# Reading a Mixed Surface: A Nanobody against NusB

Some protein surfaces ask one thing of a binder. This one asks several at once: a greasy patch made by aliphatic and aromatic side chains lies beside a helix surface crowded with both acidic and basic residues, and next to that runs a glycine-rich loop that offers mostly backbone. A binder must bury nonpolar side chains, match charges that change sign over short distances, and satisfy exposed backbone groups.

The target is the bacterial transcription antitermination protein NusB, and the binder is a nanobody. Every structure and every effect described here was computed, the effects from scores of the modelled interface; nothing was measured, and whether any of these designs binds is unknown.

Target sequence (NusB): MATTQGVQNRRRSREIALQVLYSLAQGNVSYDQTFDMYVHEAPLVQAYALKLIQGVQAHQDAILAEVGAHTENWGIDRVAVVDRVILSIAVFEMKYGKPPIKTAIAANEAVELAKEFGGAESGSFVNGVLRGVGGAGD

Starting nanobody: EVQLVESGGGLVQAGGSLRLSCAASGSISPFSRRRWYRQAPGKQRELVASISPLGITDYVDSVKGRFTISRDNAENTLYLQMNSLKPEDTAVYYCWDGYRRGEPYEYWGQGTQVTVSS

Predicted structure:
Amino acid sequence: MATTQGVQNRRRSREIALQVLYSLAQGNVSYDQTFDMYVHEAPLVQAYALKLIQGVQAHQDAILAEVGAHTENWGIDRVAVVDRVILSIAVFEMKYGKPPIKTAIAANEAVELAKEFGGAESGSFVNGVLRGVGGAGD
Amino acid sequence: EVQLVESGGGLVQAGGSLRLSCAASGSISPFSRRRWYRQAPGKQRELVASISPLGITDYVDSVKGRFTISRDNAENTLYLQMNSLKPEDTAVYYCWDGYRRGEPYEYWGQGTQVTVSS
């Protein structure tokens, strides 16, 4: 069973990863500037945030293809940037995490990120996409 | 503890404009969501506008195109620009700050009266 502190550390890391990846996608920062956004966090928070940031970037094409396959008729380019980033973090954790997390956990964390950071429809949208990505196999 | 204080309310004729401000007296998480609610006499409090930490905004349909929510994180201030005001916009307007991750919290302002006469 994960510790309460460990759960909170990972949730903080996801918030950081979202802010960093969103800022990069909007062209607001260069990659070299991104560490300054979380340098003051606890070491374990920093480490997992970096893993998420680098992992999403390293797998970006595959992640966006997987997400795009589950966005019905809109395609990935019409997904709101905040939702796309939330989905990318979740899909990275589901497919490339060591160990990978279960769909239900990834979807819950993504919905909570969407409620905090996204628009009014972001929670239902990200949940629907991640249930599709996870399929019957999780 | 954070205190939220609204200002900028008042009496205005239909078609007019007001700008509401909400100042915070303490530390607010950079990851919090901020909102404006309103409550007309005899009605339930309703969400008017919401802005995420990333600047993503949402509005109730009745104010879309007329109201603009914004935030200044450096000054810990939330704004609501209200244009093309209608008598139906008459209410007490409340600012709200909420954070639901980690150590959650929710703060409400005391409210400011907006009255739109015909």

Residues are numbered sequentially along each chain, not by an antibody scheme.

In the starting model, the nanobody's CDR2 covered the greasy patch. L54 lay against target L18, Q19, Y22, V82 and F117, while S52, P53 and I56 also met the F117 region and D58 reached the loop at G119 and A120. From CDR1, F31 packed near F117 and R33 hydrogen-bonded to target backbone. CDR3 brought Y99, R100 and R101 to the charged helices.

## The F117 patch and its charged border

The first candidate carried two substitutions, F31I in CDR1 and R100E in CDR3. It was superior by the score and became the working design. Binder F31 had packed on target R12, E15, Q19 and F117; I31 kept only F117. R100 had sat close to target K115, a like charge, whereas E100 no longer did, though its backbone still hydrogen-bonded to E116. Removing that repulsion may have helped, but the two changes were made together and neither can be credited alone.

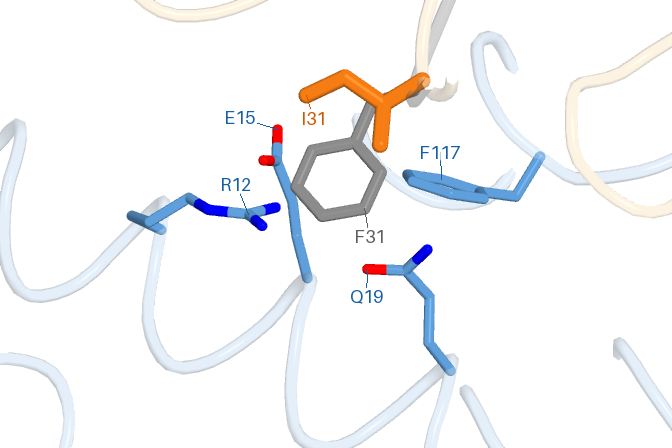
F31I in close-up, with the old side chain in gray, the new one in orange, and target residues R12, E15, Q19 and F117 in blue. Dashes in these pictures mark polar contacts in a single prediction; a bond that most other predictions lack is treated as absent in the text.

The next candidate was S52G, in CDR2. Predicted affinity fell sharply, and the working design stayed as it was. The side chain of S52 had hydrogen-bonded to the backbone of target F117 and packed against that residue. Glycine has no side chain to do either, which probably accounts for much of the loss; the model could not place G52 reliably.

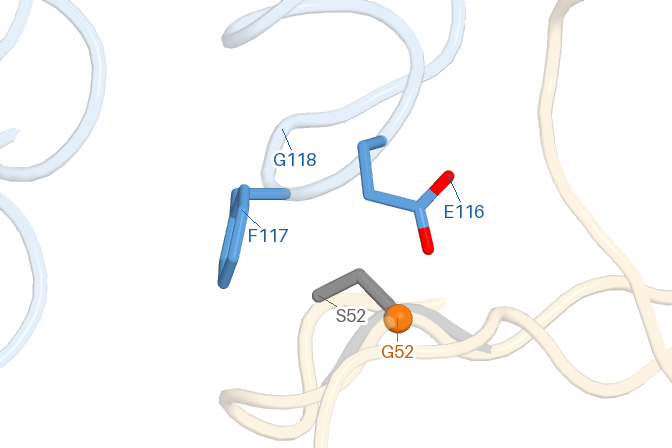
S52G laid onto the earlier design's pose, with target residues E116, F117 and G118.

I56L, also in CDR2, exchanged one aliphatic side chain for another of equal size. It was computed to be strongly unfavorable and was not kept. I56 had packed on target V82 and G118, and no dependable placement emerged for L56. Since size and polarity hardly differ, the branching of the side chain may matter here, but the contacts alone do not settle it.

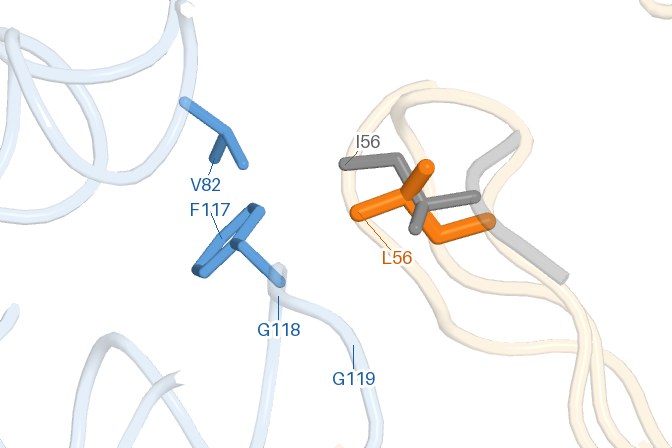
I56L in close-up, with target residues V82, F117, G118 and G119.

## The acidic helix surface

R101K, in CDR3, preserved the positive charge. Even so, it was far inferior by the score, and R101 was retained. In the working design this arginine formed salt bridges with target E15, E109 and E112, hydrogen-bonded to the backbone of R11, and packed on E15, E112, L113 and E116, all despite the like charge of R11 nearby. The contacts of K101 could not be modelled with confidence. Lysine is shorter in reach and has fewer hydrogen-bonding groups, so charge alone was probably not enough.

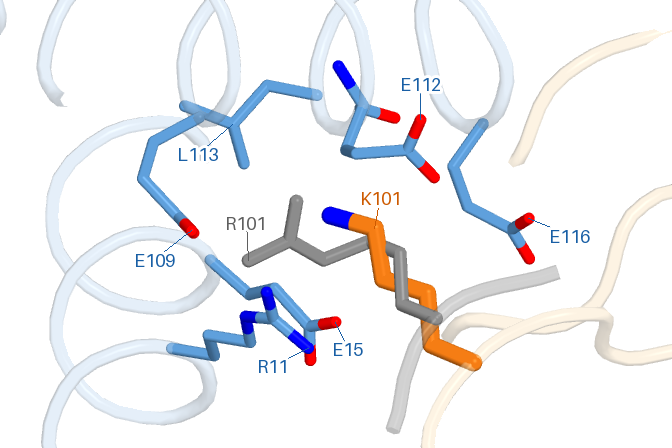
R101K in close-up, with target residues R11, E15, E109, E112, L113 and E116.

S32D placed an acid in CDR1. It was predicted to be very harmful, and the working design was unchanged. S32 had made only slight contact with target E116. An aspartate there would bring negative charge toward a glutamate, a likely reason for the drop, although the new side chain had no trustworthy position.

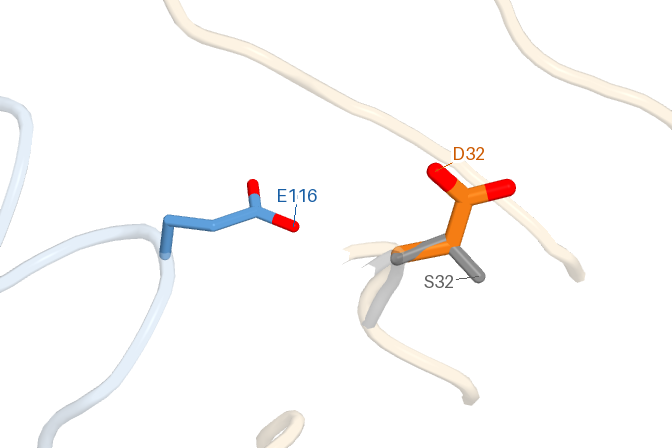
S32D laid onto the earlier design's pose, with target residue E116.

One candidate then combined R33L in CDR1 with R101S in CDR3. Predicted affinity decreased greatly, and neither substitution was carried forward. The side chain of R33 had hydrogen-bonded to the backbone of target K115, E116 and G118, and R101 had held its salt bridges to the acidic residues. Leucine cannot make the former bonds and serine cannot make the latter bridges. Both losses fit the result, but the pair does not show how much each one cost.

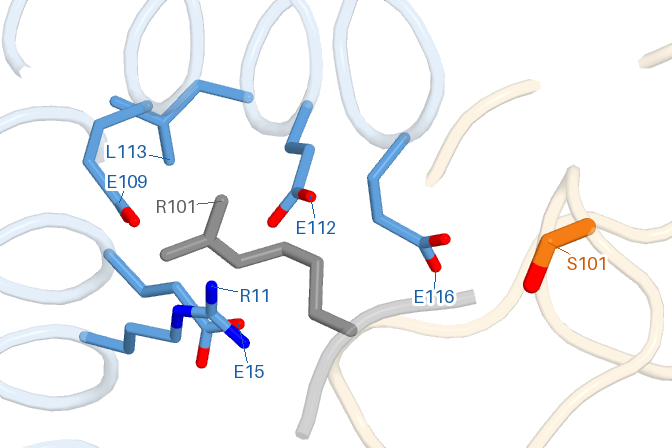
R101S laid onto the earlier design's pose, with target residues R11, E15, E109, E112, L113 and E116.

Y99R, in CDR3, was tested alone. It was predicted to be helpful and became the new working design. Y99 had hydrogen-bonded to target E15 and packed on E15 and E116; R99 formed a salt bridge with E15 instead. The gain came in spite of small losses elsewhere, including a backbone hydrogen bond from R33 to E116 and the packing of L54 on V82. An opposite charge facing E15 is the plainest explanation.

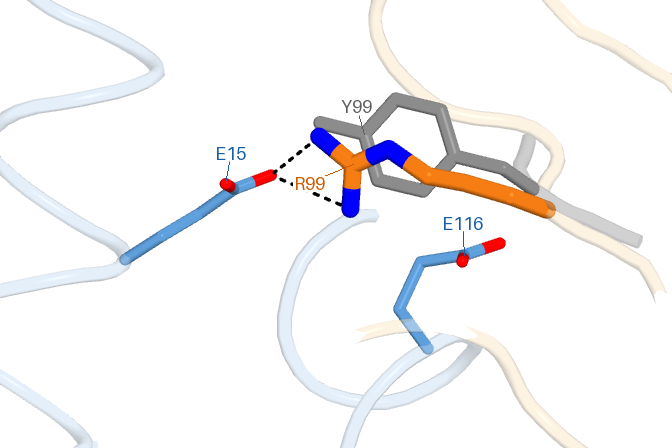
Y99R in close-up, with target residues E15 and E116.

With R99 in place, R101I was tried. It was inferior by the score, plainly but not drastically, so R101 stayed. The isoleucine packed on target E112, K115 and E116, but the salt bridges with E15 and E109 and the hydrogen bond to the backbone of R11 were gone. A nonpolar side chain cannot replace those charged interactions, which likely explains the decline.

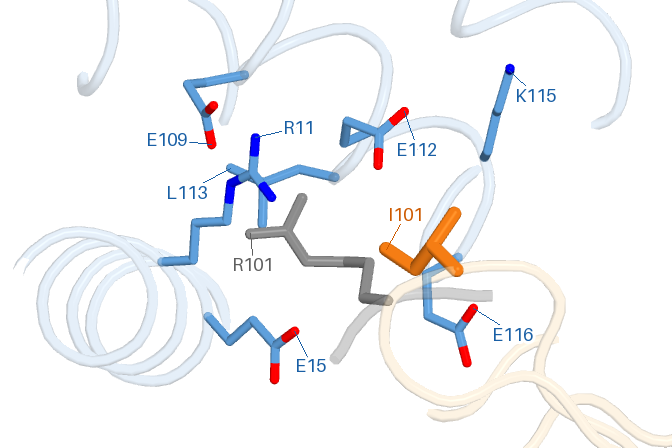
R101I in close-up, with target residues R11, E15, E109, E112, L113, K115 and E116.

## Where CDR2 and CDR3 share the load

The following candidate paired S52Y in CDR2 with R101G in CDR3. It was computed to be highly unfavorable and was set aside. S52 had supplied its hydrogen bond to the backbone of target F117, and R101 its bridges to E15 and E109. Tyrosine is much bulkier than serine, and glycine removes the arginine side chain altogether. Either change could be damaging, and their shares cannot be separated.

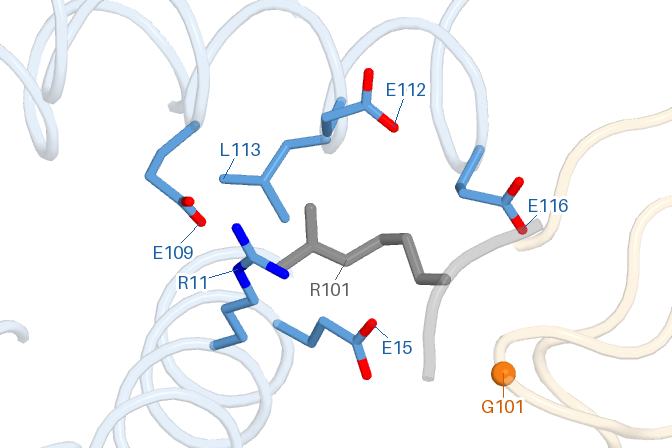
R101G laid onto the earlier design's pose, with target residues R11, E15, E109, E112, L113 and E116.

L54Y in CDR2 and E100L in CDR3 came next, together. Predicted affinity fell by a wide margin, and the working design remained. L54 had packed on target L18, Q19, Y22 and F117, while E100 offered a backbone hydrogen bond to E116 and lay near that residue's like charge. The bulk and polar hydroxyl of tyrosine may suit the greasy patch poorly. With neither new residue confidently placed, the effect of E100L remains unknown.

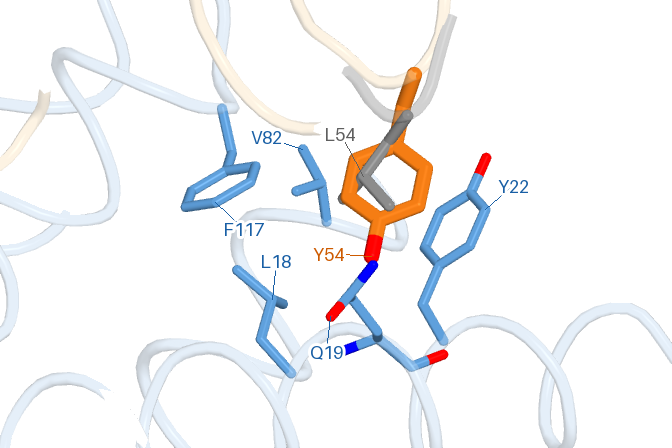
L54Y in close-up, with target residues L18, Q19, Y22, V82 and F117.

Another pair joined L54S in CDR2 to R101K in CDR3. This was far inferior by the score, and both original residues were kept. Serine is small and polar where leucine had packed on target L18, Q19, Y22 and F117, so lost nonpolar burial is a reasonable inference. R101K had already scored very poorly alone in the earlier working design, so the result is no clean test of L54S.

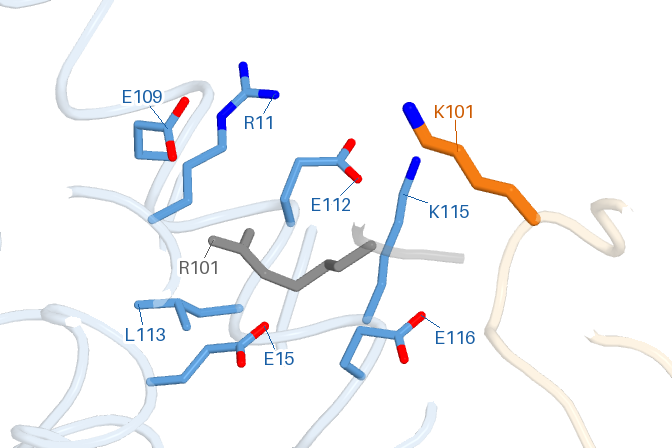
R101K laid onto the earlier design's pose, with target residues R11, E15, E109, E112, L113, K115 and E116.

R33D in CDR1 was combined with S52L in CDR2. The pair was predicted to be severely harmful and was rejected. Both original side chains had hydrogen-bonded to target backbone: R33 to K115, E116 and G118, and S52 to F117. The aspartate reverses the charge near E116, and the leucine cannot hydrogen-bond through its side chain. Each change offers a plausible cause, but the result belongs to the pair.

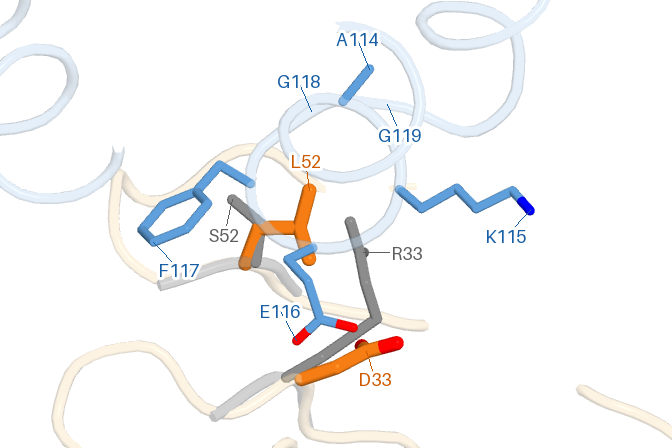
R33D and S52L laid onto the earlier design's pose, with target residues A114, K115, E116, F117, G118 and G119.

I56V in CDR2 and R101Y in CDR3 were then tried in one candidate. Predicted affinity dropped steeply, and the working design held. Here the new contacts were modelled clearly. V56 still packed on target V82 and G118, as I56 had. Y101 packed on R11, E15, E112, L113 and E116 and hydrogen-bonded to E109, but it lacked the charge for the salt bridges with E15 and E109. That loss is the likeliest visible cause, though a contribution from I56V cannot be excluded.

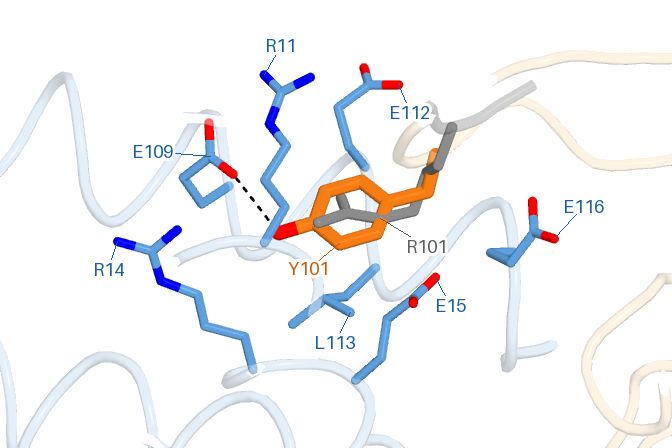
R101Y in close-up, with target residues R11, R14, E15, E109, E112, L113 and E116.

## Fine fit at the greasy patch

S52N, alone in CDR2, kept a polar side chain. It was nevertheless computed to be very unfavorable, and S52 was retained. Serine had hydrogen-bonded to the backbone of target F117 and packed on it; the larger asparagine found no secure position. Polarity is evidently not sufficient in the model, and the extra size may be the problem.

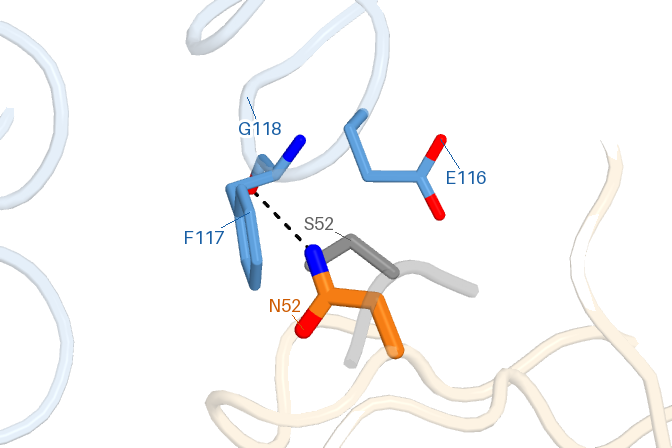
S52N in close-up, with target residues E116, F117 and G118.

L54M in CDR2 and E100G in CDR3 formed the next pair. It was far inferior by the score, and nothing was carried forward. Methionine is nonpolar like leucine, but its contacts with the patch of L18, Q19, Y22 and F117 on the target could not be established, and neither could those of G100 near E116. The contacts do not reveal which substitution did the damage.

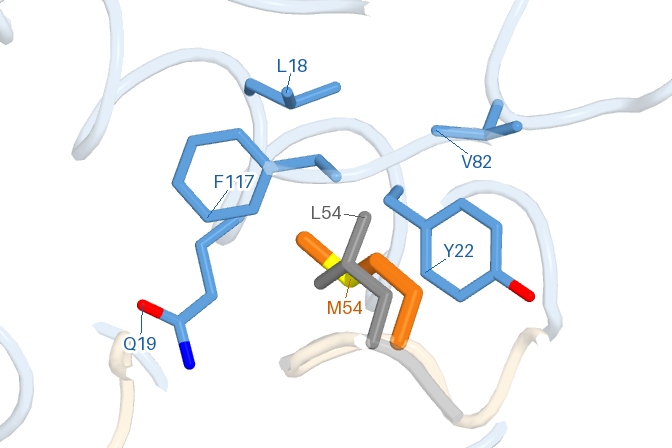
L54M in close-up, with target residues L18, Q19, Y22, V82 and F117.

L54I tested the same CDR2 position by itself. Predicted affinity fell, though less severely, and L54 stayed. I54 packed on target L18, Y22, V82 and F117, gaining V82 and giving up Q19, so most of the nonpolar contact survived. Meanwhile R101 lost its hydrogen bond to the backbone of R11 and its packing on E15 and L113. The weaker score may reflect that shift in CDR3 more than the patch itself.

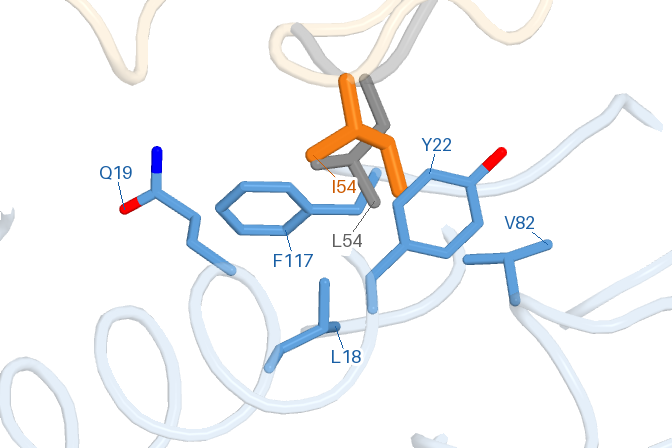
L54I in close-up, with target residues L18, Q19, Y22, V82 and F117.

## The loop glycines

Two glycines were replaced together, G55E in CDR2 and G102T in CDR3. The candidate was superior by the score and became the working design. The contacts do not explain why. Neither G55 nor E55 held a steady target contact, and G102, which had lightly touched target Q8, gave way to a threonine only grazing R11, E15, E112 and E116. R101 even lost its salt bridge with E15 and its hydrogen bond to the backbone of R11. The benefit belongs to the pair, with its source unresolved.

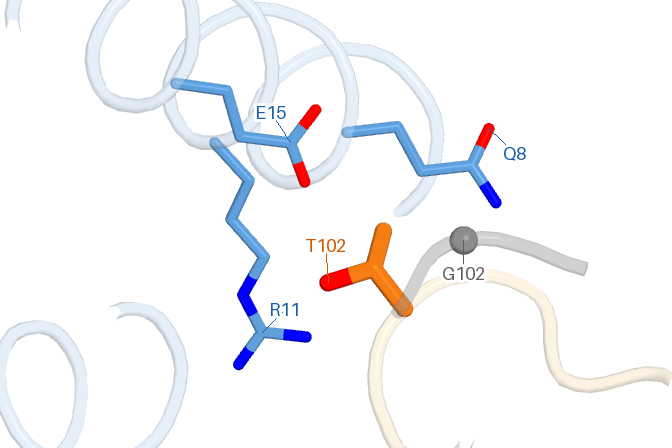
G102T in close-up, with target residues Q8, R11 and E15.

## What this target wants from a binder

The best design overall was this one, carrying F31I, G55E, Y99R, R100E and G102T. It scored far better than the starting nanobody, with moderate confidence in its modelled interface.

Final nanobody: EVQLVESGGGLVQAGGSLRLSCAASGSISPISRRRWYRQAPGKQRELVASISPLEITDYVDSVKGRFTISRDNAENTLYLQMNSLKPEDTAVYYCWDGRERTEPYEYWGQGTQVTVSS

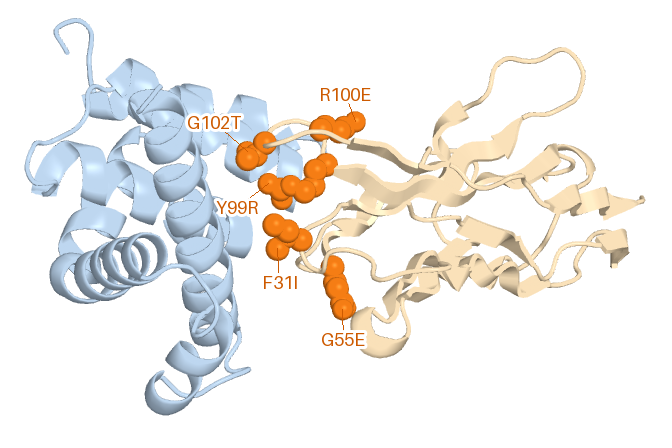
The whole final complex, with the target in pale blue, the binder in pale orange, and the side chains that differ from the start as orange spheres.

The predictions favor a binder that treats the greasy patch and the charged helices as separate tasks. At binder position 54, leucine is preferred against target L18, Y22, V82 and F117: isoleucine alone scored worse, while tyrosine, serine and methionine failed only in company with other changes. Position 56 favors isoleucine beside V82 and G118; leucine was strongly disfavored, and valine remains unresolved. Position 52 wants a side chain both small and polar, since glycine and asparagine each scored far worse alone.

Toward the acidic residues, arginine at position 99 is favored for its salt bridge with E15, which in the final model extends to E116. Arginine is also preferred at 101, where lysine and isoleucine each lost ground alone. Its role there is less certain than it first appeared, because in the final model it packs on E112, K115 and E116 without a salt bridge. R33 appears valuable for its hydrogen bonds to target backbone, though it was only ever changed alongside another residue.

The main things to avoid are an added acid at position 32, near E116, and the assumption that similar side chains are interchangeable. Isoleucine at 31 and glutamate at 100 are supported only as a pair, as are glutamate at 55 and threonine at 102.